The target is the small ribosomal subunit protein bS6 from Elusimicrobiaceae, or possibly one domain of it.

Target sequence: MRTYESVLIVKPQLSDGEVGEFVTKAKELITKNGGEVISEEKLGRRKFTHEVNHVRDGFYLYLKFKAEPKFVKVFEDALKLNEKVLRSMTMVAVEVKVKPAPVVAK

The binder is an antibody Fv, numbered sequentially along each chain.

Starting design: VH: QVQLVQSGAEVKKPGASVKVSCKASGYTDTDYNINWVRQAPGQGLEWIGWIDIDSGRTKYNEKFKGRVTMTRDTSISTAYMELSRLRSDDTAVYYCATGANELSLYFEYWGQGTLVTVSS VL: DIQMTQSPSSLSASVGDRVTITCKASQNINVNLAWFQQKPGKAPKALIYSASNLESGVPSRFSGSGSGTDFTLTISSLQPEDFATYYCQQVSSYSRTFGQGTKLEIK

Predicted structure:
């Protein structure tokens, strides 16, 4: 078991309720595969007026969870096939004395 | 719990069309997909396609593209698969299958199957 | 499409035997593989998801292993109710390809 942080960017057209339901389903995917959700945060909609890198408009979500390392690919593959998900990125959580800042596009 | 109930058996002539229904219960919203799978007598399982119940978007196995149409009616929680220009080798049991929600990759729940017989 | 090749195509075994069925993917599918059991006249029944995780209510004599391209379903001690046809399925892409099946018969 290791601790992971995941940032998901979902379609900005989803309502706040639809985002909440999606987050619930993402948490169920983690727990069905033997993981434990530590925290979640709805970072909200982001819009960029100037494209610098691969930054995307969307609704940004944050999940912190414990899981077996093999689950990371399972999680990412499930998100890749879901058309509501524009992008996802899952990383090993950095052990920091303060709460890690949500990962946002550059 | 999710349950899938399909329409009854059909007998068709070559060149006709068939429309099979799949009624879903146990979902609390429209955020799920219905997959269609067929099995010819004595043969293996063949994926036909899926439909996103919320959006109505579809993905079809290339083998069936141009002959298959998948639709749904969310007011009665029912998905449909229509196969046109039927041939004798389309004789099969047609299944609908799904998972717990839109993030489930796996076919946990199956309908009882619908036998479609195409006789010349 | 990702092709799934099962072996053997059929198999005869006795109650109490250990049985192994293999499934090979034409490209890397990570652990995105399911196993199904099907008895005559019935819909397939899900046995295993994510290559090695048992579905709820599936007996512990069933196990799955593998990742990448090579996968195995094992039945540690066959019971009379285990005589059926078994299918693997990749879920790494929309096309959801099945193996051709392995028929397990009583000897």
């Amino acid at each position: 078991m290791r601790t992971y942080e995941s940032v998901l960017i979902v379609k900005p057209q989803l309502s706040d309720g639809e985002v909440g339901e999606f987050v619930t389903k993402a948490k169920e995917l983690i727990t069905k595969n033997g993981g434990e959700v530590i925290s979640e945060e709805k970072l909200g909609r982001r819009k960029f007026t100037h494209e610098v890198n691969h930054v995307r408009d969307g609704f940004y979500l944050y999940l912190k969870f414990k899981a077996e390392p093999k689950f990371v690919k399972v999680f990412e593959d499930a998100l890749k096939l879901n058309e509501k998900v524009l992008r996802s990125m899952t990383m090993v959580a950095v052990e920091v004395k303060v709460k890690p800042a949500p990962v946002v596009a550059k | 719990q999710v349950q899938l109930v399909q329409s009854g058996a059909e007998v068709k002539k070559p060149g006709a069309s068939v429309k099979v229904s799949c009624k879903a219960s146990g979902y609390t919203d429209t955020d799920y997909n219905i997959n269609w799978v067929r099995q010819a007598p004595g043969q293996g399982l063949e994926w036909i396609g899926w439909i996103d119940i919320d959006s109505g978007r579809t993905k079809y196995n290339e083998k069936f593209k141009g002959r298959v149409t998948m639709t749904r009616d969310t007011s009665i929680s029912t998905a449909y698969m229509e196969l046109s220009r039927l041939r004798s080798d389309d004789t099969a049991v047609y299944y609908c299958a799904t998972g717990a929600n839109e993030l489930s990759l796996y076919f946990e729940y199956w309908g009882q199957g619908t036998l479609v017989t195409v006789s010349s | 499409d990702i092709q799934m090749t099962q072996s053997p195509s059929s198999l005869s075994a006795s109650v109490g035997d250990r049985v192994t069925i293999t499934c090979k993917a034409s490209q890397n599918i990570n652990v995105n593989l399911a196993w199904f059991q099907q008895k005559p006249g019935k819909a397939p029944k899900a046995l295993i998801y994510s290559a090695s995780n048992l579905e709820s209510g599936v007996p512990s004599r069933f196990s799955g292993s593998g990742s990448g391209t090579d996968f195995t379903l094992t039945i540690s001690s066959l019971q009379p109710e285990d005589f059926a046809t078994y299918y693997c399925q990749q879920v790494s892409s929309y096309s959801r390809t099945f193996g051709q099946g392995t028929k397990l018969e009583i000897k």

The site covers two helical stretches of the target, within Glu21 to Asn33 and Lys70 to Leu81, and the loop from Asn82 to Lys84. All structures and binding changes here are computed, not measured. Each round is compared with the template, the best design so far. Binder residues carry VH or VL, and contact partners without a prefix belong to the target.

## Round 1: VH 31 and 101

With glutamate in place of VH Asp31 and tryptophan in place of VH Asn101, the mutant should bind far less avidly than the template. In the template, VH Asp31 forms salt bridges with Lys25 and Lys84, while VH Asn101, in CDR-H3, rests against Lys25 and hydrogen-bonds to Glu28. The mutant has no reliable pose, so neither edit can be singled out.

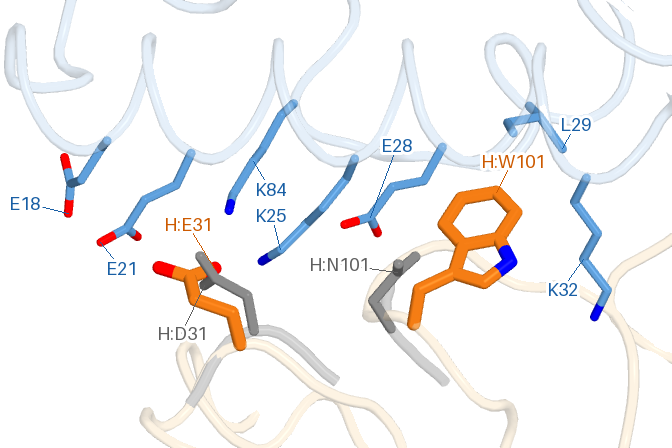
VH Glu31 and Trp101 overlaid on the template pose near target Lys25, Glu28 and Lys84, with old side chains gray, new ones orange and target residues blue. Each close-up shows one of several predicted models, with close polar atoms joined by dashes; a bond that most other predictions lack is treated as absent in the text.

## Round 2: VH 108

Here's what isoleucine in place of VH Glu108 does: it lowers predicted affinity. The glutamate pairs with Lys32, and a hydrocarbon side chain cannot replace that salt bridge. This is the likely cost, though the new binding geometry is uncertain.

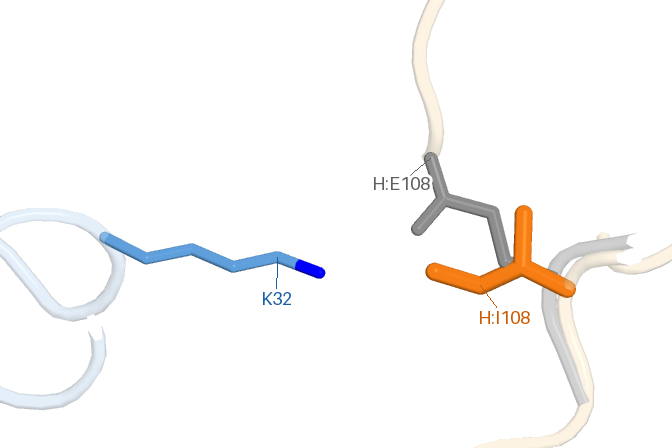
Isoleucine in place of VH Glu108, with target Lys32.

## Round 3: VH 101

Glycine in place of VH Asn101 greatly reduces predicted affinity. No dependable complex emerges. Removing the side chain presumably forfeits the contacts with Lys25 and Glu28, and may loosen CDR-H3.

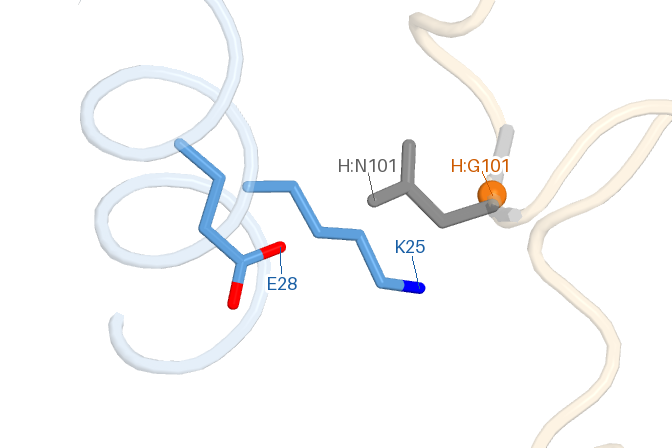
Glycine in place of VH Asn101, with target Lys25 and Glu28.

## Round 4: VH 101 and 105

Lysine in place of VH Asn101 and methionine in place of VH Leu105 leave the Fv a much weaker binder in the model. The leucine ordinarily makes hydrophobic contact with Ala78 and Leu81. The new lysine could be repelled by Lys25, but the pose is unresolved and either edit could be responsible.

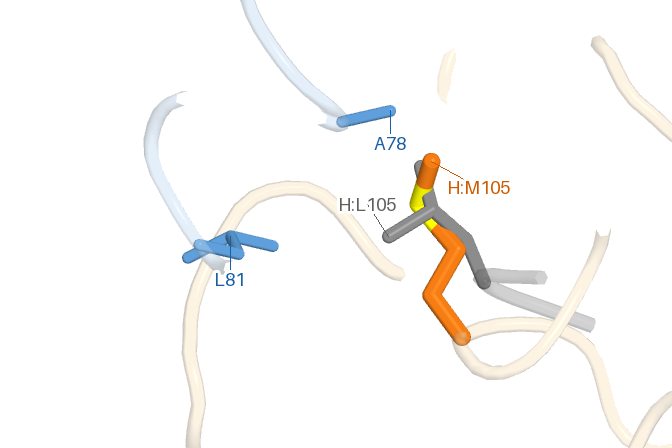
Methionine in place of VH Leu105, overlaid on the template pose beside target Ala78 and Leu81.

## Round 5: VL 50

If lysine is put in place of VL Ser50, binding is likely to be far poorer. The serine, in CDR-L2, only grazes Asn33 and Val74. The mutant cannot be placed with confidence, but a long cation may be too bulky here, or too near Lys32.

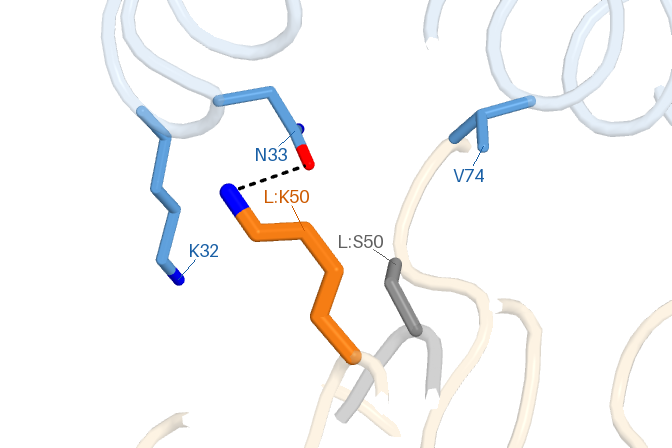
Lysine in place of VL Ser50, with target Lys32, Asn33 and Val74.

## Round 6: VL 31 and 53

With isoleucine in place of VL Val31 and leucine in place of VL Asn53, the mutant should bind far more avidly than the template. The valine just reaches Val74, whereas isoleucine, a carbon larger, lies against both Val74 and Lys70. The leucine turns a glancing contact with Asn33 into close packing, and VL Asn30 gains a hydrogen bond to the Lys70 backbone.

Added nonpolar surface seems to fill gaps at this edge of the site, though each edit's share is unknown. Both enter the template.

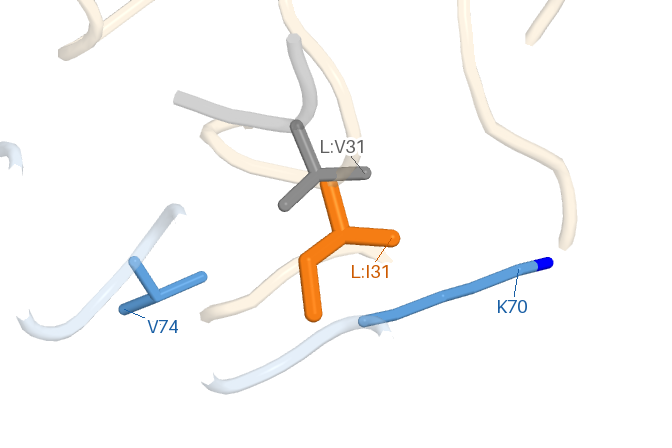
Isoleucine in place of VL Val31, with target Lys70 and Val74.

## Round 7: VH 29 and VL 49

Here's what asparagine in place of VH Asp29 and lysine in place of VL Tyr49 do: they sharply lower predicted affinity. The aspartate sits near the like-charged Glu21 but bridges to Lys25. The framework tyrosine lies against Lys32 and hydrogen-bonds to its backbone. No clear pose results, and losing a salt bridge or setting lysine against lysine could each contribute.

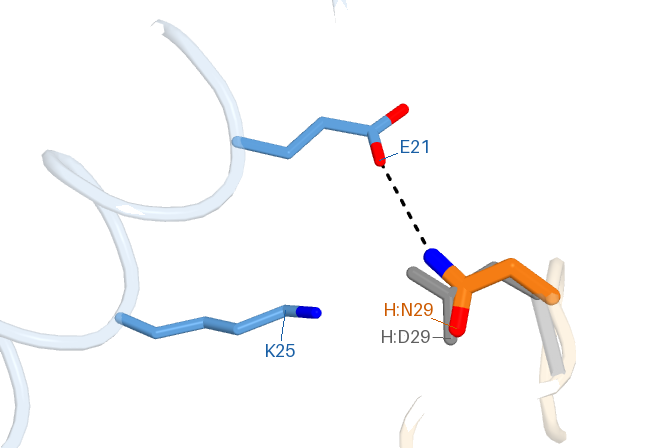
Asparagine in place of VH Asp29, with target Glu21 and Lys25.

## Round 8: VL 49

Valine in place of VL Tyr49 reduces predicted affinity. Valine keeps no lasting contact with the target. This lone edit suggests that the tyrosine's reach matters, with its ring supporting Lys32 and its hydroxyl available to the backbone.

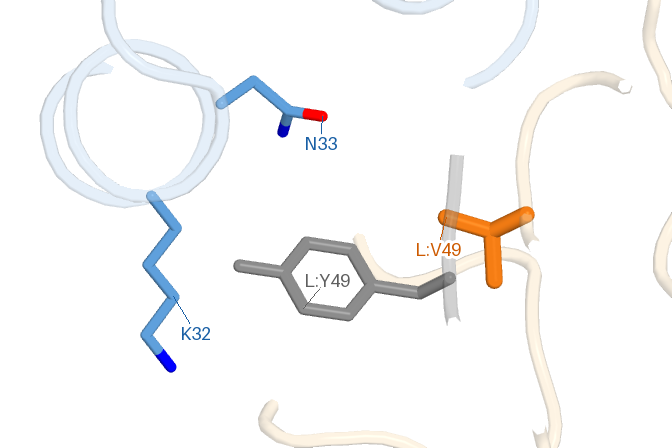
Valine in place of VL Tyr49, with target Lys32 and Asn33.

## Round 9: VH 101

Proline in place of VH Asn101 leaves the Fv a much weaker predicted binder. Proline only brushes Lys25 and offers Glu28 no hydrogen bond. Next door, VH Glu102 loses its packing on Phe22 and its salt bridge with Lys25. New contacts from VH Asp31 and VH Trp50 do not compensate. Together with the glycine result, this suggests that the asparagine helps position CDR-H3.

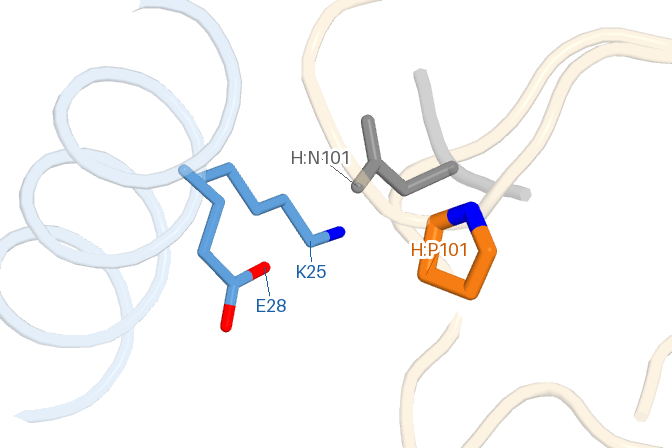
Proline in place of VH Asn101, with target Lys25 and Glu28.

## Round 10: VH 101 and VL 53

If alanine goes in place of VH Asn101 and tyrosine in place of VL Leu53, binding is likely to be much poorer. Alanine lacks the amide that can engage Glu28, and tyrosine is bulkier than the leucine against Asn33. With no trustworthy pose, their effects cannot be separated.

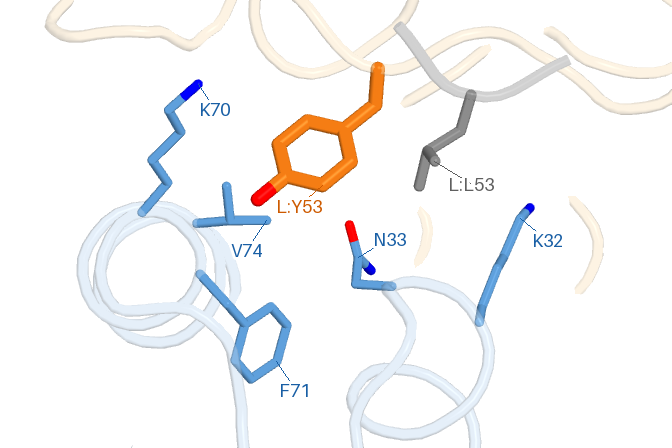
Tyrosine in place of VL Leu53, with target Lys32, Asn33, Lys70, Phe71 and Val74.

## Round 11: VH 103 and VL 53

With alanine in place of VH Leu103 and threonine in place of VL Leu53, the mutant should bind far less avidly than the template. VH Leu103 nestles among Phe22, Lys25, Ala26 and Asn82, and VL Leu53 covers Asn33. Both replacements are smaller and plausibly leave gaps, although the modelled complex is too uncertain to show this.

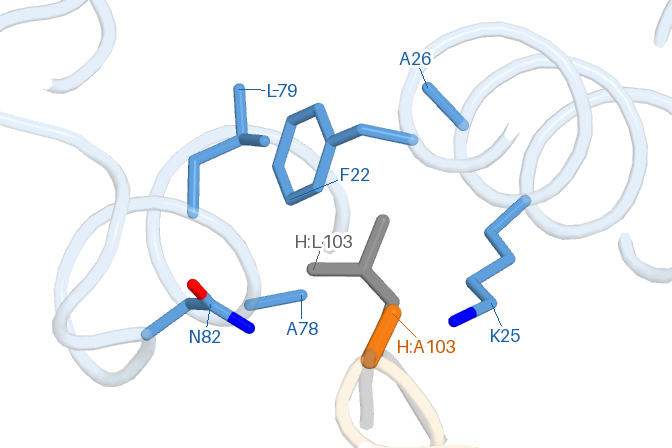
Alanine in place of VH Leu103, overlaid on the template pose among target Phe22, Lys25, Ala26 and Asn82.

## Round 12: VL 49 and 93

Here's what leucine in place of VL Tyr49 and asparagine in place of VL Ser93 do: they lower predicted affinity. Leucine scarcely meets Lys32 and lacks the tyrosine's hydrogen bond, and a new salt bridge from VL Glu55 to Lys32 does not make up the difference. VL 93 makes no persistent contact before or after, so losing the tyrosine is the likelier cause.

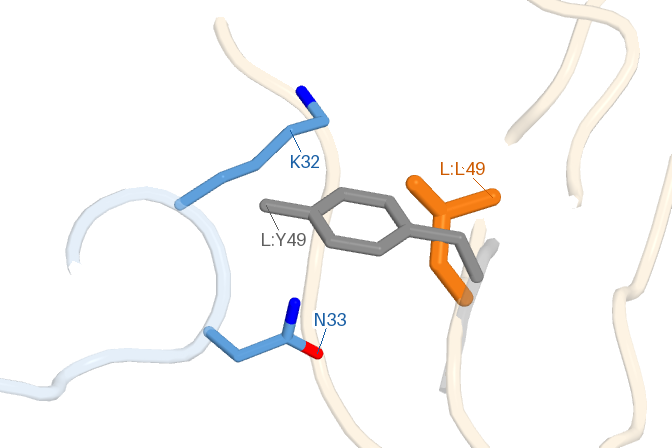
Leucine in place of VL Tyr49, with target Lys32 and Asn33.

## Round 13: VH 102 and VL 49

Glutamine in place of VH Glu102, with aspartate in place of VL Tyr49, greatly reduces predicted affinity. The glutamate bridges to Lys25 and Lys84, touches Phe22 and hydrogen-bonds to Asn82. Glutamine keeps its shape without its charge, while aspartate gives up the ring beside Lys32. Either could matter, and no convincing pose is found.

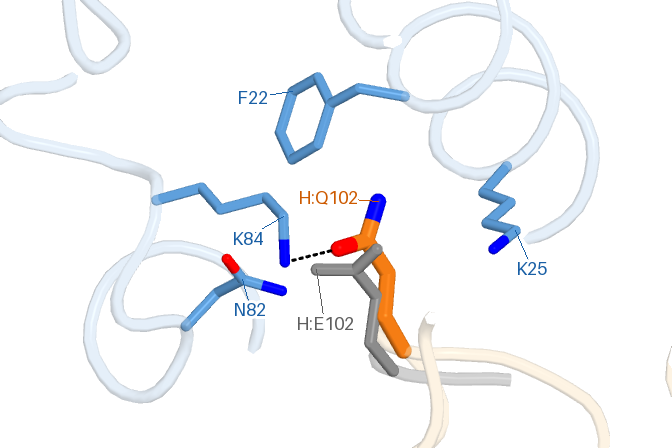
Glutamine in place of VH Glu102, with target Phe22, Lys25, Asn82 and Lys84.

## Round 14: VL 30

Glycine in place of VL Asn30 leaves the Fv a stronger predicted binder. The asparagine's hydrogen bond to the Lys70 backbone disappears, and its packing on Lys73 dwindles to a light touch. However, VL Asn32 now packs against Val74 and VL Ser92 hydrogen-bonds to Asp77. Glycine's small size or flexibility may let CDR-L1 and its neighbors settle better against the helix. The edit joins the template.

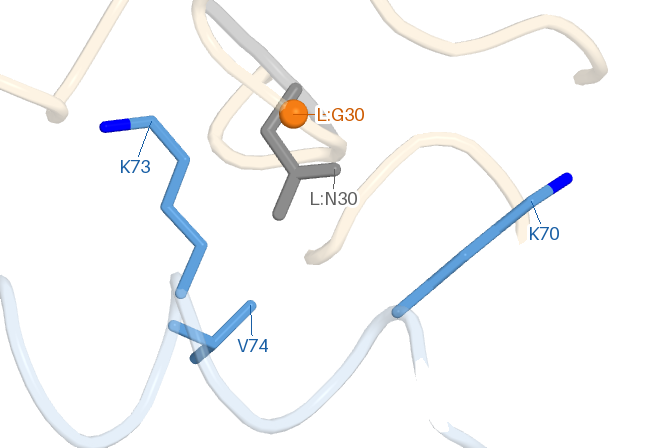
Glycine in place of VL Asn30, with target Lys70, Lys73 and Val74.

## Round 15: VL 30 and 49

If arginines go in place of both VL Gly30 and VL Tyr49, binding is likely to be far poorer. VL Arg30 gains packing on Lys73 and a salt bridge with Asp77, but VL Arg49 brings positive charge close to Lys32. VL picks up contacts with Phe71, while VH Asp52 and VH Ser55 let go of Glu83 and VH Glu102 loses its backbone hydrogen bond to Asn82. The Fv may be shifting toward VL at the expense of VH.

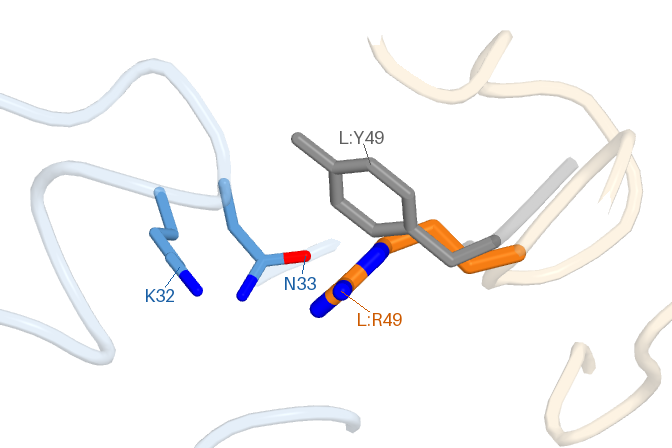
Arginine in place of VL Tyr49, with target Lys32 and Asn33.

## Round 16: VL 30 and 31

With alanine in place of VL Gly30 and methionine in place of VL Ile31, the mutant should bind far less avidly than the template. Alanine presses on Lys73, and methionine reaches Phe71 as well as Lys70 and Val74. Yet VH Asp52 again leaves Glu83, and VH Glu102 loses its backbone hydrogen bond to Asn82. Extra bulk in CDR-L1 may unseat VH, though neither edit is tested alone.

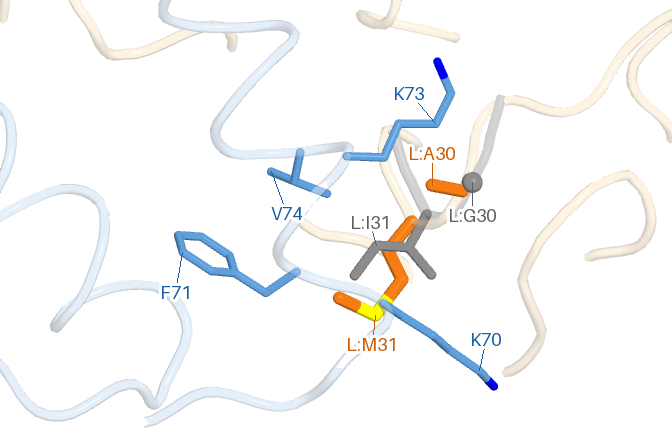
VL Ala30 and Met31, with target Lys70, Phe71, Lys73 and Val74.

## The final design

The best design is the template from round 14, carrying VL Gly30, Ile31 and Leu53 with VH unchanged. It is predicted to bind far better than the start, and its interface is modelled with confidence.

Final design: VH: QVQLVQSGAEVKKPGASVKVSCKASGYTDTDYNINWVRQAPGQGLEWIGWIDIDSGRTKYNEKFKGRVTMTRDTSISTAYMELSRLRSDDTAVYYCATGANELSLYFEYWGQGTLVTVSS VL: DIQMTQSPSSLSASVGDRVTITCKASQNIGINLAWFQQKPGKAPKALIYSASLLESGVPSRFSGSGSGTDFTLTISSLQPEDFATYYCQQVSSYSRTFGQGTKLEIK

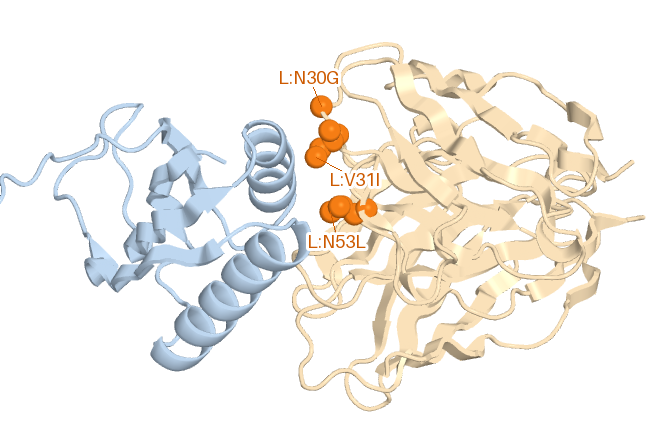
The final complex, with the target pale blue, the binder pale orange and side chains that differ from the start as orange spheres.

## What this target wants

The predictions favor acidic side chains facing the target's lysines: VH Asp29, Asp31 and Glu102 around Lys25 and Lys84, and VH Glu108 at Lys32. Of these, only VH Glu108 is tested alone. In CDR-H3, they favor asparagine at VH 101 over every replacement tried, and the leucines at VH 103 and 105 supply hydrophobic packing near Phe22 and Ala78.

In VL, they favor tyrosine at 49 against Lys32, a small serine at 50, glycine at 30, and the branched hydrophobic pair Ile31 and Leu53 against Val74, Lys70 and Asn33. They disfavor positive charge near Lys32, glycine or proline at VH 101, and added CDR-L1 contacts that come at the cost of the VH hold on Asn82 and Glu83.